# Editing a minibinder against a DUF5615 domain-containing protein

The target is a DUF5615 domain-containing protein from a Hyphomonadaceae bacterium.

Target sequence: MRFLVDTNLPPALATWLIARGQEARHAAVVLSPQADDRAIWAEAIATGAVVITKDSDYLDLAARVGGARVVLLRCGNLKLAPFRAWFEARWPTVEGLLDLGETALELR

Starting binder sequence: MSGEEEKKLEEIKQRIKNLIQFLMMAKGDLIEIVEDFIENVEKGNKEEAEKALKEIENHLAYMMGIAELLLELIKEYYRRAQ

Predicted starting complex, target first:
């Protein structure tokens, strides 16, 4: 699958996705470190990417605008190693639900 | 130099600045990944240290790819500015 990592998420997340055989880009590289949610959503639509974000405003974009998919991370403020462990534990669920056609996921 | 060429130069310049800023973010991650690696080595957590080492390898490879793109953009900027 193709992913677009939101500007506020660590670049390392893109690396973890790539290590799992996915395509992943960081919004700071493909757009700007200052890209807003509308620009990121438009890029996701144009490229068929799934947005990964901590910003719940993307749930509204998914419901009201559509055209792309979103994975919302509700993990709080974790240091990088705990965040990696948190994400890795939930990756099978993310992959499975996206494979089933889910368009908006919340991960707790 | 035409107005369209000036716009292209400005776009490339902005991409150069964005990639530099991204590399600073990625360096921040690298610091944390290396600290986690060292901690696991010191605690004798061999499996976790090997996992962290693999993450360091992957993260540095990603940063090197971005650095190569940055250099390509810098060279293109110079070529177009002449």
């Amino acid at each position: 699958m193709r992913f677009l990592v939101d500007t506020n998420l660590p670049p390392a997340l893109a690396t973890w996705l790539i290590a799992r055989g996915q395509e992943a880009r960081h919004a700071a590289v493909v757009l700007s470190p200052q890209a807003d949610d509308r620009a990121i959503w438009a890029e996701a639509i144009a490229t068929g990417a799934v947005v990964i974000t901590k910003d719940s405003d993307y749930l509204d974009l998914a419901a009201r605008v559509g055209g792309a998919r979103v994975v919302l991370l509700r993990c709080g403020n974790l240091k990088l190693a705990p965040f990696r462990a948190w994400f890795e534990a939930r990756w099978p669920t993310v992959e499975g639900l996206l494979d089933l056609g889910e368009t908006a996921l919340e991960l707790r | 130099m035409s107005g369209e060429e000036e716009k292209k130069l400005e776009e490339i310049k902005q991409r150069i600045k964005n990639l530099i800023q991204f590399l600073m973010m990625a360096k921040g991650d690298l610091i944390e990944i290396v600290e986690d690696f060292i901690e696991n080595v010191e605690k004798g957590n061999k499996e976790e240290a090997e996992k962290a080492l693999k993450e360091i390898e992957n993260h540095l490879a990603y940063m090197m790819g971005i650095a190569e793109l940055l250099l390509e953009l810098i060279k293109e900027y110079y070529r177009r500015a002449q």

All structures here are modeled, and the effects on binding are computed estimates that no experiment has tested.

## Trial 1: Gln21Lys

With Gln21Lys, in the binder's first helix, predicted affinity falls sharply. Gln21 rests against target Pro33 and hydrogen-bonds to Gln34 in the same loop, whereas the lysine variant cannot be placed reliably on the target. Lysine adds a charge and cannot accept a hydrogen bond, so the neutral amide may be what this loop needs. The starting design remains the baseline.

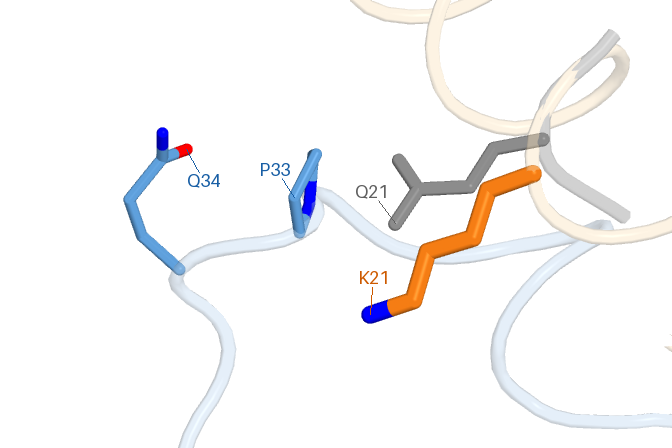
Gln21Lys beside target Pro33 and Gln34, with the old side chain gray, the new one orange and target residues blue. Throughout, dashed lines are the polar contacts of just the one model drawn; the discussion ignores those that don't recur across predictions.

## Trial 2: Glu32Ile

Glu32Ile, farther along the first helix, underperforms badly in silico and is dropped. The glutamate lies against target Leu80 and hydrogen-bonds to its backbone. Isoleucine might seem a natural partner for a leucine, but its side chain cannot make that bond, which may be why the model finds no convincing binding mode.

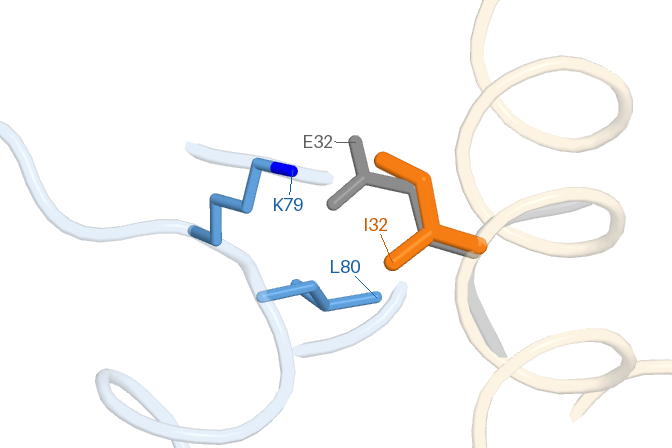
Glu32Ile, overlaid on the earlier design's pose, with target Lys79 and Leu80.

## Trial 3: Arg15Trp

Predicted affinity falls steeply with Arg15Trp in the first helix, so arginine stays. Arg15 has no lasting contact with the target, and the tryptophan only grazes target Val29 and Val30. These contacts do not explain so large a loss.

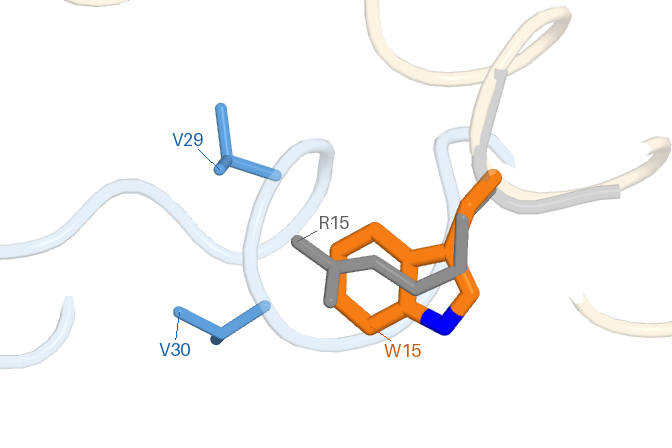
Arg15Trp with target Val29 and Val30.

## Trial 4: His59Leu

His59Leu, in the second helix, outperforms the starting design in silico and becomes the baseline. The histidine sits against target Ala12 and hydrogen-bonds to Thr15. Leucine gives up both interactions and merely brushes Thr15, while binder Tyr62 now settles against that threonine. The gain may come from this rearrangement or from leucine's stronger preference for a helix, since position 59 itself makes less contact than before.

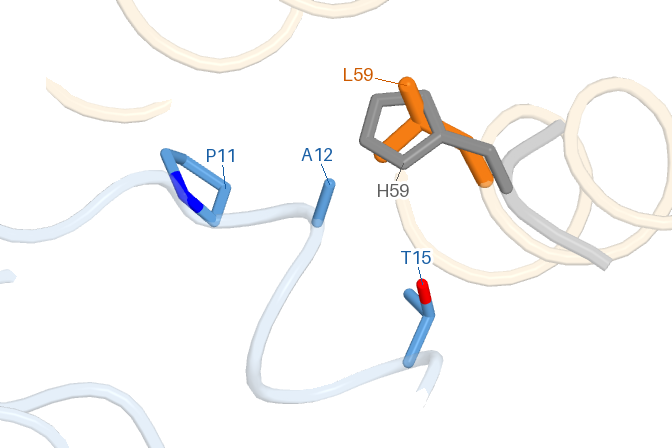
His59Leu with target Pro11, Ala12 and Thr15.

## Trial 5: Asn18Asp

Asn18Asp, in the first helix, leaves predicted affinity about level and is not kept. Asn18 hydrogen-bonds to the backbone of target Leu31 and touches Ser32 and Pro33. Aspartate, lacking the amide donor, retains only the Pro33 contact. Binder Arg15, however, gains a hydrogen bond to the backbone of target Val29, which may offset the loss.

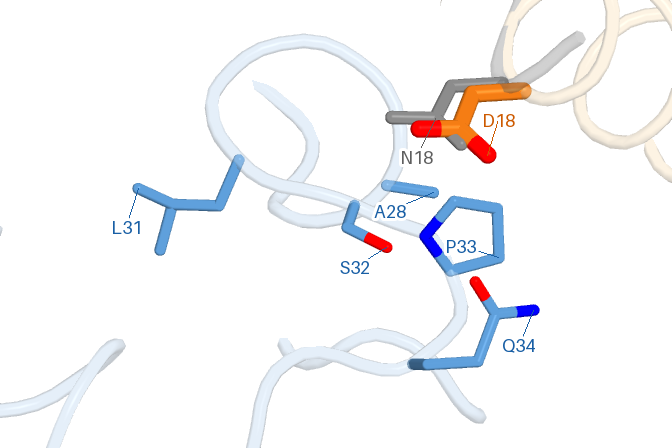
Asn18Asp with target Ala28, Leu31, Ser32, Pro33 and Gln34.

## Trial 6: Leu59Phe

Leu59Phe roughly matches the baseline in silico. Where leucine only skims target Thr15, the larger ring reaches Pro11 and Ala12, and binder Tyr62 picks up target Ile18. The site evidently has room for an aromatic group, but filling it brings no clear predicted benefit, and leucine is retained.

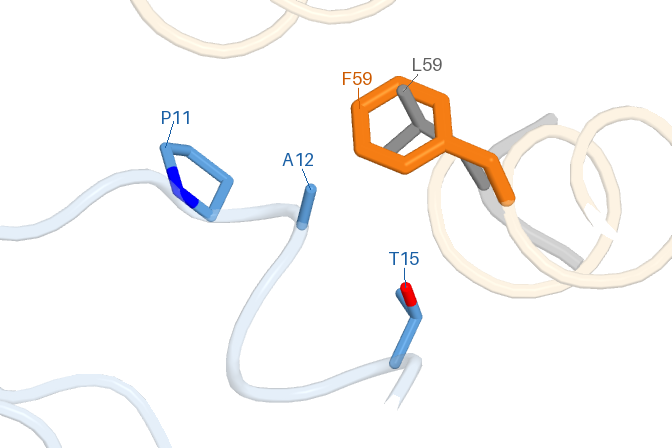
Leu59Phe with target Pro11, Ala12 and Thr15.

## Trial 7: Glu55Val

Glu55Val, in the second helix, underperforms in silico and is set aside. Glu55 lies against target Trp16 and Arg84 and forms a salt bridge with the arginine, although it also sits near the like charge of target Glu88. Valine keeps only a packing contact with Arg84. Losing the salt bridge and the Trp16 contact apparently outweighs any relief from repulsion.

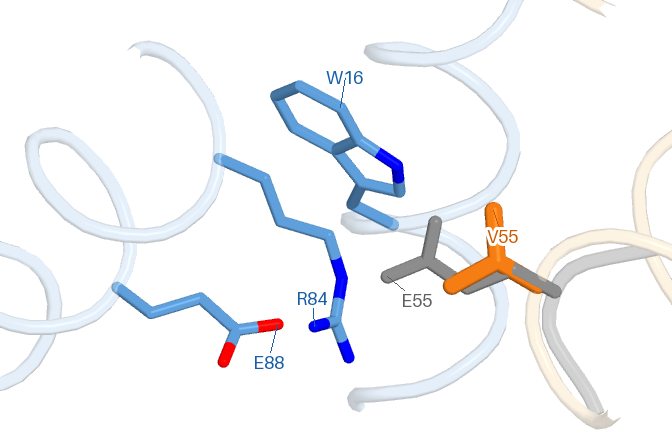
Glu55Val with target Trp16, Arg84 and Glu88.

## Trial 8: Asn18Phe

With Asn18Phe, predicted affinity falls far below that of the baseline, which stands. The ring lies across target Leu31, Ser32 and Pro33 but cannot reproduce asparagine's hydrogen bond to the Leu31 backbone. Binder Gln21 also loses its bond to target Gln34. Since aspartate is tolerated without the Leu31 bond, the likelier problem is bulk that disturbs the neighboring polar contact.

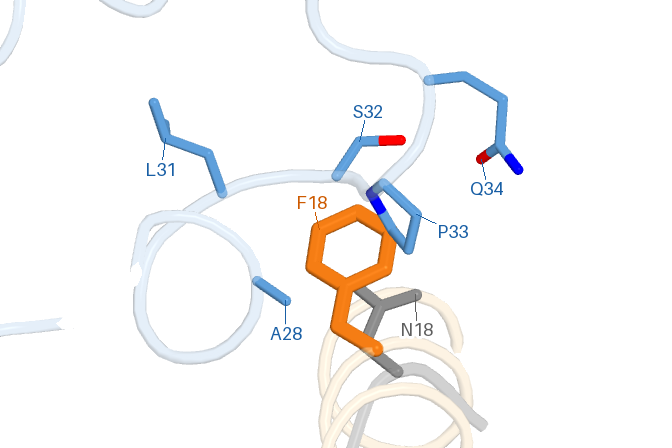
Asn18Phe with target Ala28, Leu31, Ser32, Pro33 and Gln34.

## Trial 9: Glu55Asp

Predicted affinity rises with Glu55Asp, which joins His59Leu in the baseline. Aspartate, one methylene shorter, preserves the packing and salt bridge with target Arg84. It no longer touches target Trp16 or sits close to Glu88, and binder Tyr62 gains contact with target Ile18. Taken with the valine result, this suggests that the shorter acid keeps the useful attraction while shedding a repulsion.

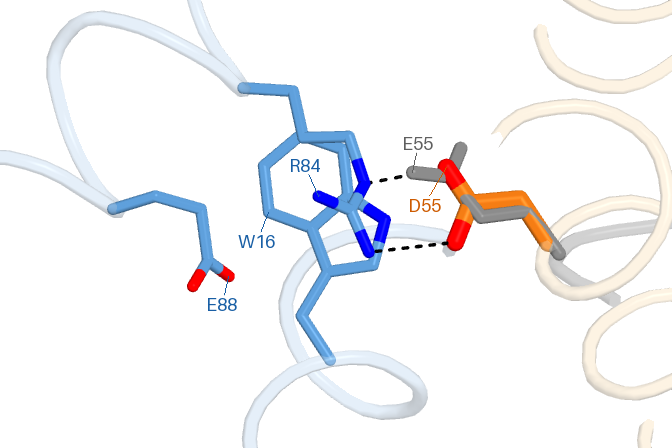
Glu55Asp with target Trp16, Arg84 and Glu88.

## Trial 10: Ile66Val

Ile66Val, in the second helix, underperforms the new baseline by a wide margin in silico and is discarded. Isoleucine nestles against target Val29, which valine, one carbon smaller, scarcely reaches. Binder Gln21 loses its hydrogen bond to target Gln34, binder Tyr62 trades target Ile18 for a bond to the His26 backbone, and binder Phe22 gains target Ala28. Such scattered changes suggest that Ile66 helps set how both helices sit on the target.

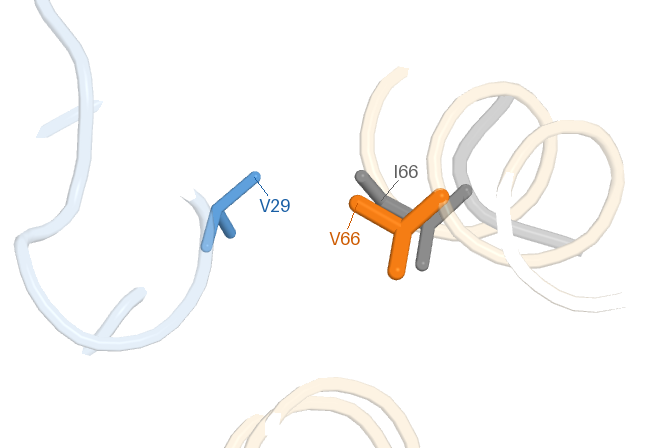
Ile66Val with target Val29.

## Trial 11: Ile56Ala

Predicted affinity is essentially unchanged by Ile56Ala in the second helix. Neither side chain makes a persistent contact with the target, which probably explains why so large a truncation is tolerated. The baseline keeps isoleucine.

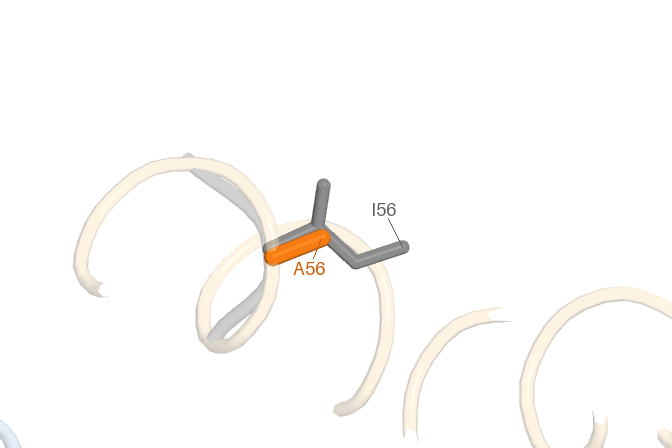
Ile56Ala, with no target residue close enough to be drawn.

## Trial 12: Arg15Lys

Arg15Lys performs on a par with the baseline in silico and is not adopted. Neither residue engages the target steadily. Both are long, flexible and positively charged, which may be why this exchange is harmless where tryptophan is costly.

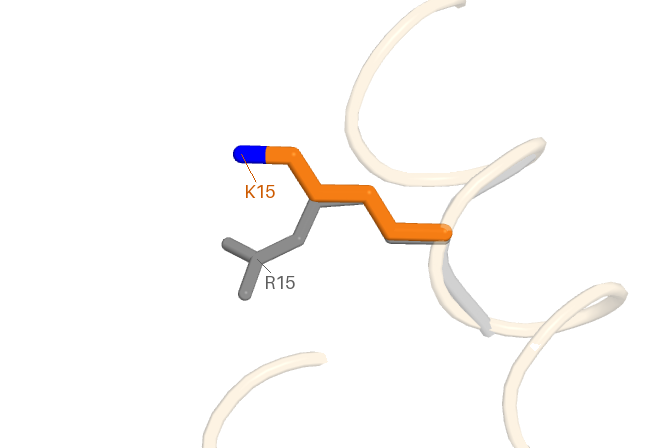
Arg15Lys, with no target residue near enough to show.

## Trial 13: Asn18Asp

Asn18Asp, now in the baseline carrying Asp55, again makes little difference to predicted affinity. The hydrogen bond to target Leu31 and the Ser32 contact go, Pro33 remains, and binder Arg15 again bonds to the backbone of target Val29. Binder Tyr62 also leaves target Ile18, suggesting that this contact alone counts for little. Asparagine stays.

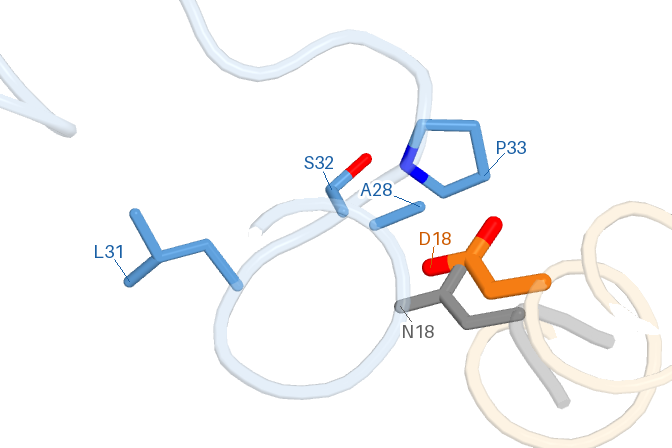
Asn18Asp with target Ala28, Leu31, Ser32 and Pro33.

## Trial 14: Asp29Ile

Asp29Ile, in the first helix, brings a large fall in predicted affinity and is rejected. Asp29 fits among target Pro10, Ala12 and Leu80 and hydrogen-bonds to the Ala12 backbone. That backbone lies at the start of a helix, where exposed amide groups suit a carboxylate. Isoleucine offers them no acceptor, a plausible reason why the variant has no dependable placement on the target.

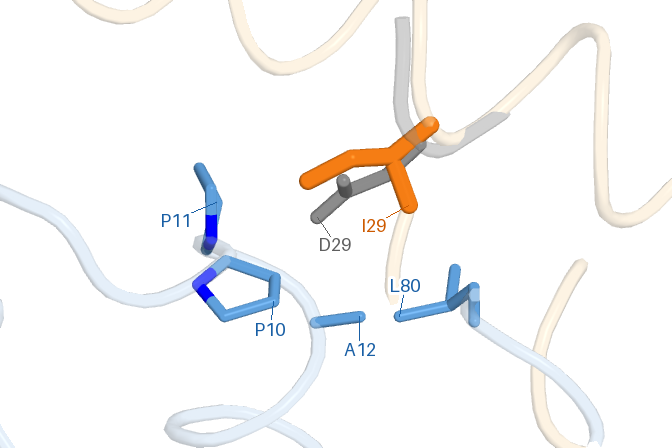
Asp29Ile, overlaid on the earlier design's pose, with target Pro10, Pro11, Ala12 and Leu80.

## Trial 15: Asp55Ile

In silico, Asp55Ile underperforms severely, so aspartate is retained. Isoleucine still leans on target Arg84, but the salt bridge disappears, as does the contact between binder Tyr62 and target Ile18. As with valine, hydrophobic contact with the arginine seems a poor substitute for pairing with its charge.

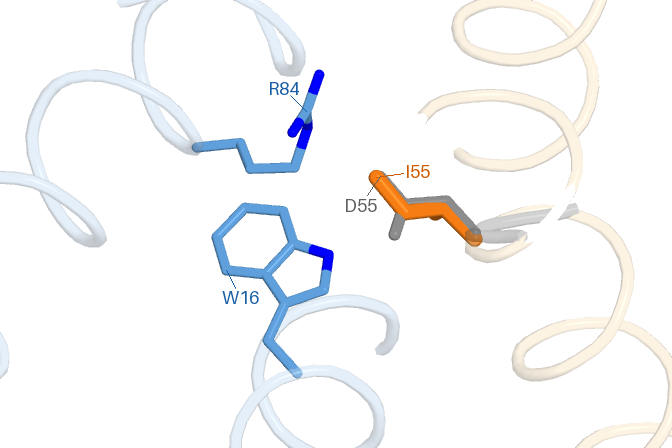
Asp55Ile with target Trp16 and Arg84.

## Trial 16: Asp29Tyr

Predicted affinity falls heavily with Asp29Tyr, and the baseline is unchanged. The model gives no trustworthy complex from which to read new contacts. Tyrosine can hydrogen-bond, but its hydroxyl probably extends too far to replace aspartate at the target Ala12 backbone, and its ring may crowd Pro10 and Leu80.

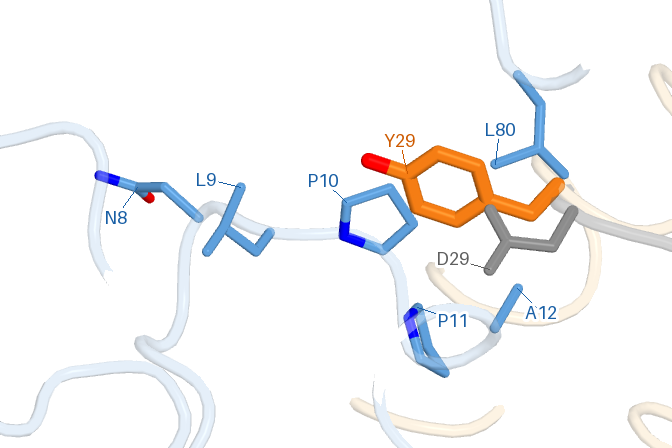
Asp29Tyr, overlaid on the earlier design's pose, with target Asn8, Leu9, Pro10, Pro11, Ala12 and Leu80.

## Trial 17: Lys51Gln

With Lys51Gln, in the second helix, predicted affinity holds about steady. Lys51 forms a salt bridge with target Glu88 in the starting design but has no stable target partner in the current baseline, so there seems little to lose. Glutamine comes to rest against target Arg84 without evident benefit and is not carried forward.

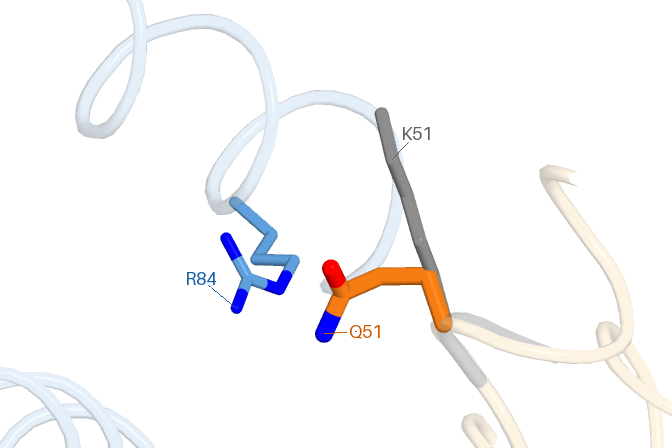
Lys51Gln with target Arg84.

## The design with His59Leu and Glu55Asp

The best design overall carries His59Leu and Glu55Asp. It outperforms the starting design in silico, and its interface is modeled with confidence.

Final binder sequence: MSGEEEKKLEEIKQRIKNLIQFLMMAKGDLIEIVEDFIENVEKGNKEEAEKALKDIENLLAYMMGIAELLLELIKEYYRRAQ

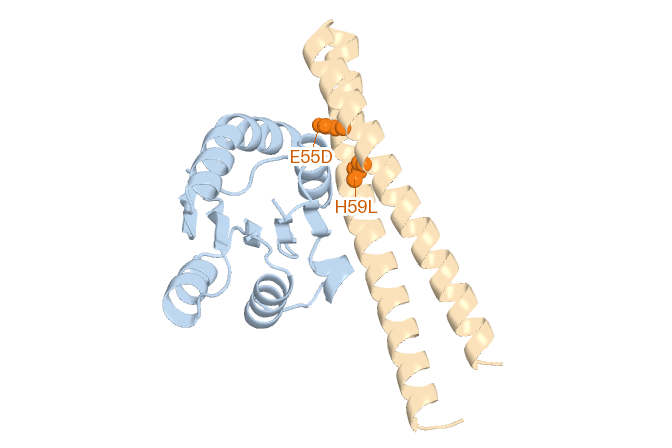
The final complex, with the target pale blue, the binder pale orange and the side chains changed by His59Leu and Glu55Asp as orange spheres.

## What this target wants from a binder

Along the first helix, the predictions favor polar side chains that fit their partners closely: Gln21 for target Gln34, Asp29 for the target Ala12 backbone and Glu32 for the target Leu80 backbone. Position 18 suits a small polar residue, either asparagine or aspartate. Binder Leu19, Phe22, Met25, Ala26 and Ile33 supply hydrophobic contact around target Pro11, Val29 and Leu80, though no edit tests them.

On the second helix, they favor an acid at position 55, preferably aspartate, which reaches target Arg84 while staying clear of Glu88. Position 59 does better with leucine or phenylalanine than with histidine, and position 66 appears to need isoleucine's reach to target Val29.

The predictions argue against putting hydrophobic residues at binder positions 29, 32 or 55, lysine at 21, or bulky aromatics at 15, 18 or 29, and against shortening Ile66. On this target, preserving well-placed hydrogen bonds and charges appears to matter more for predicted affinity than adding hydrophobic contact.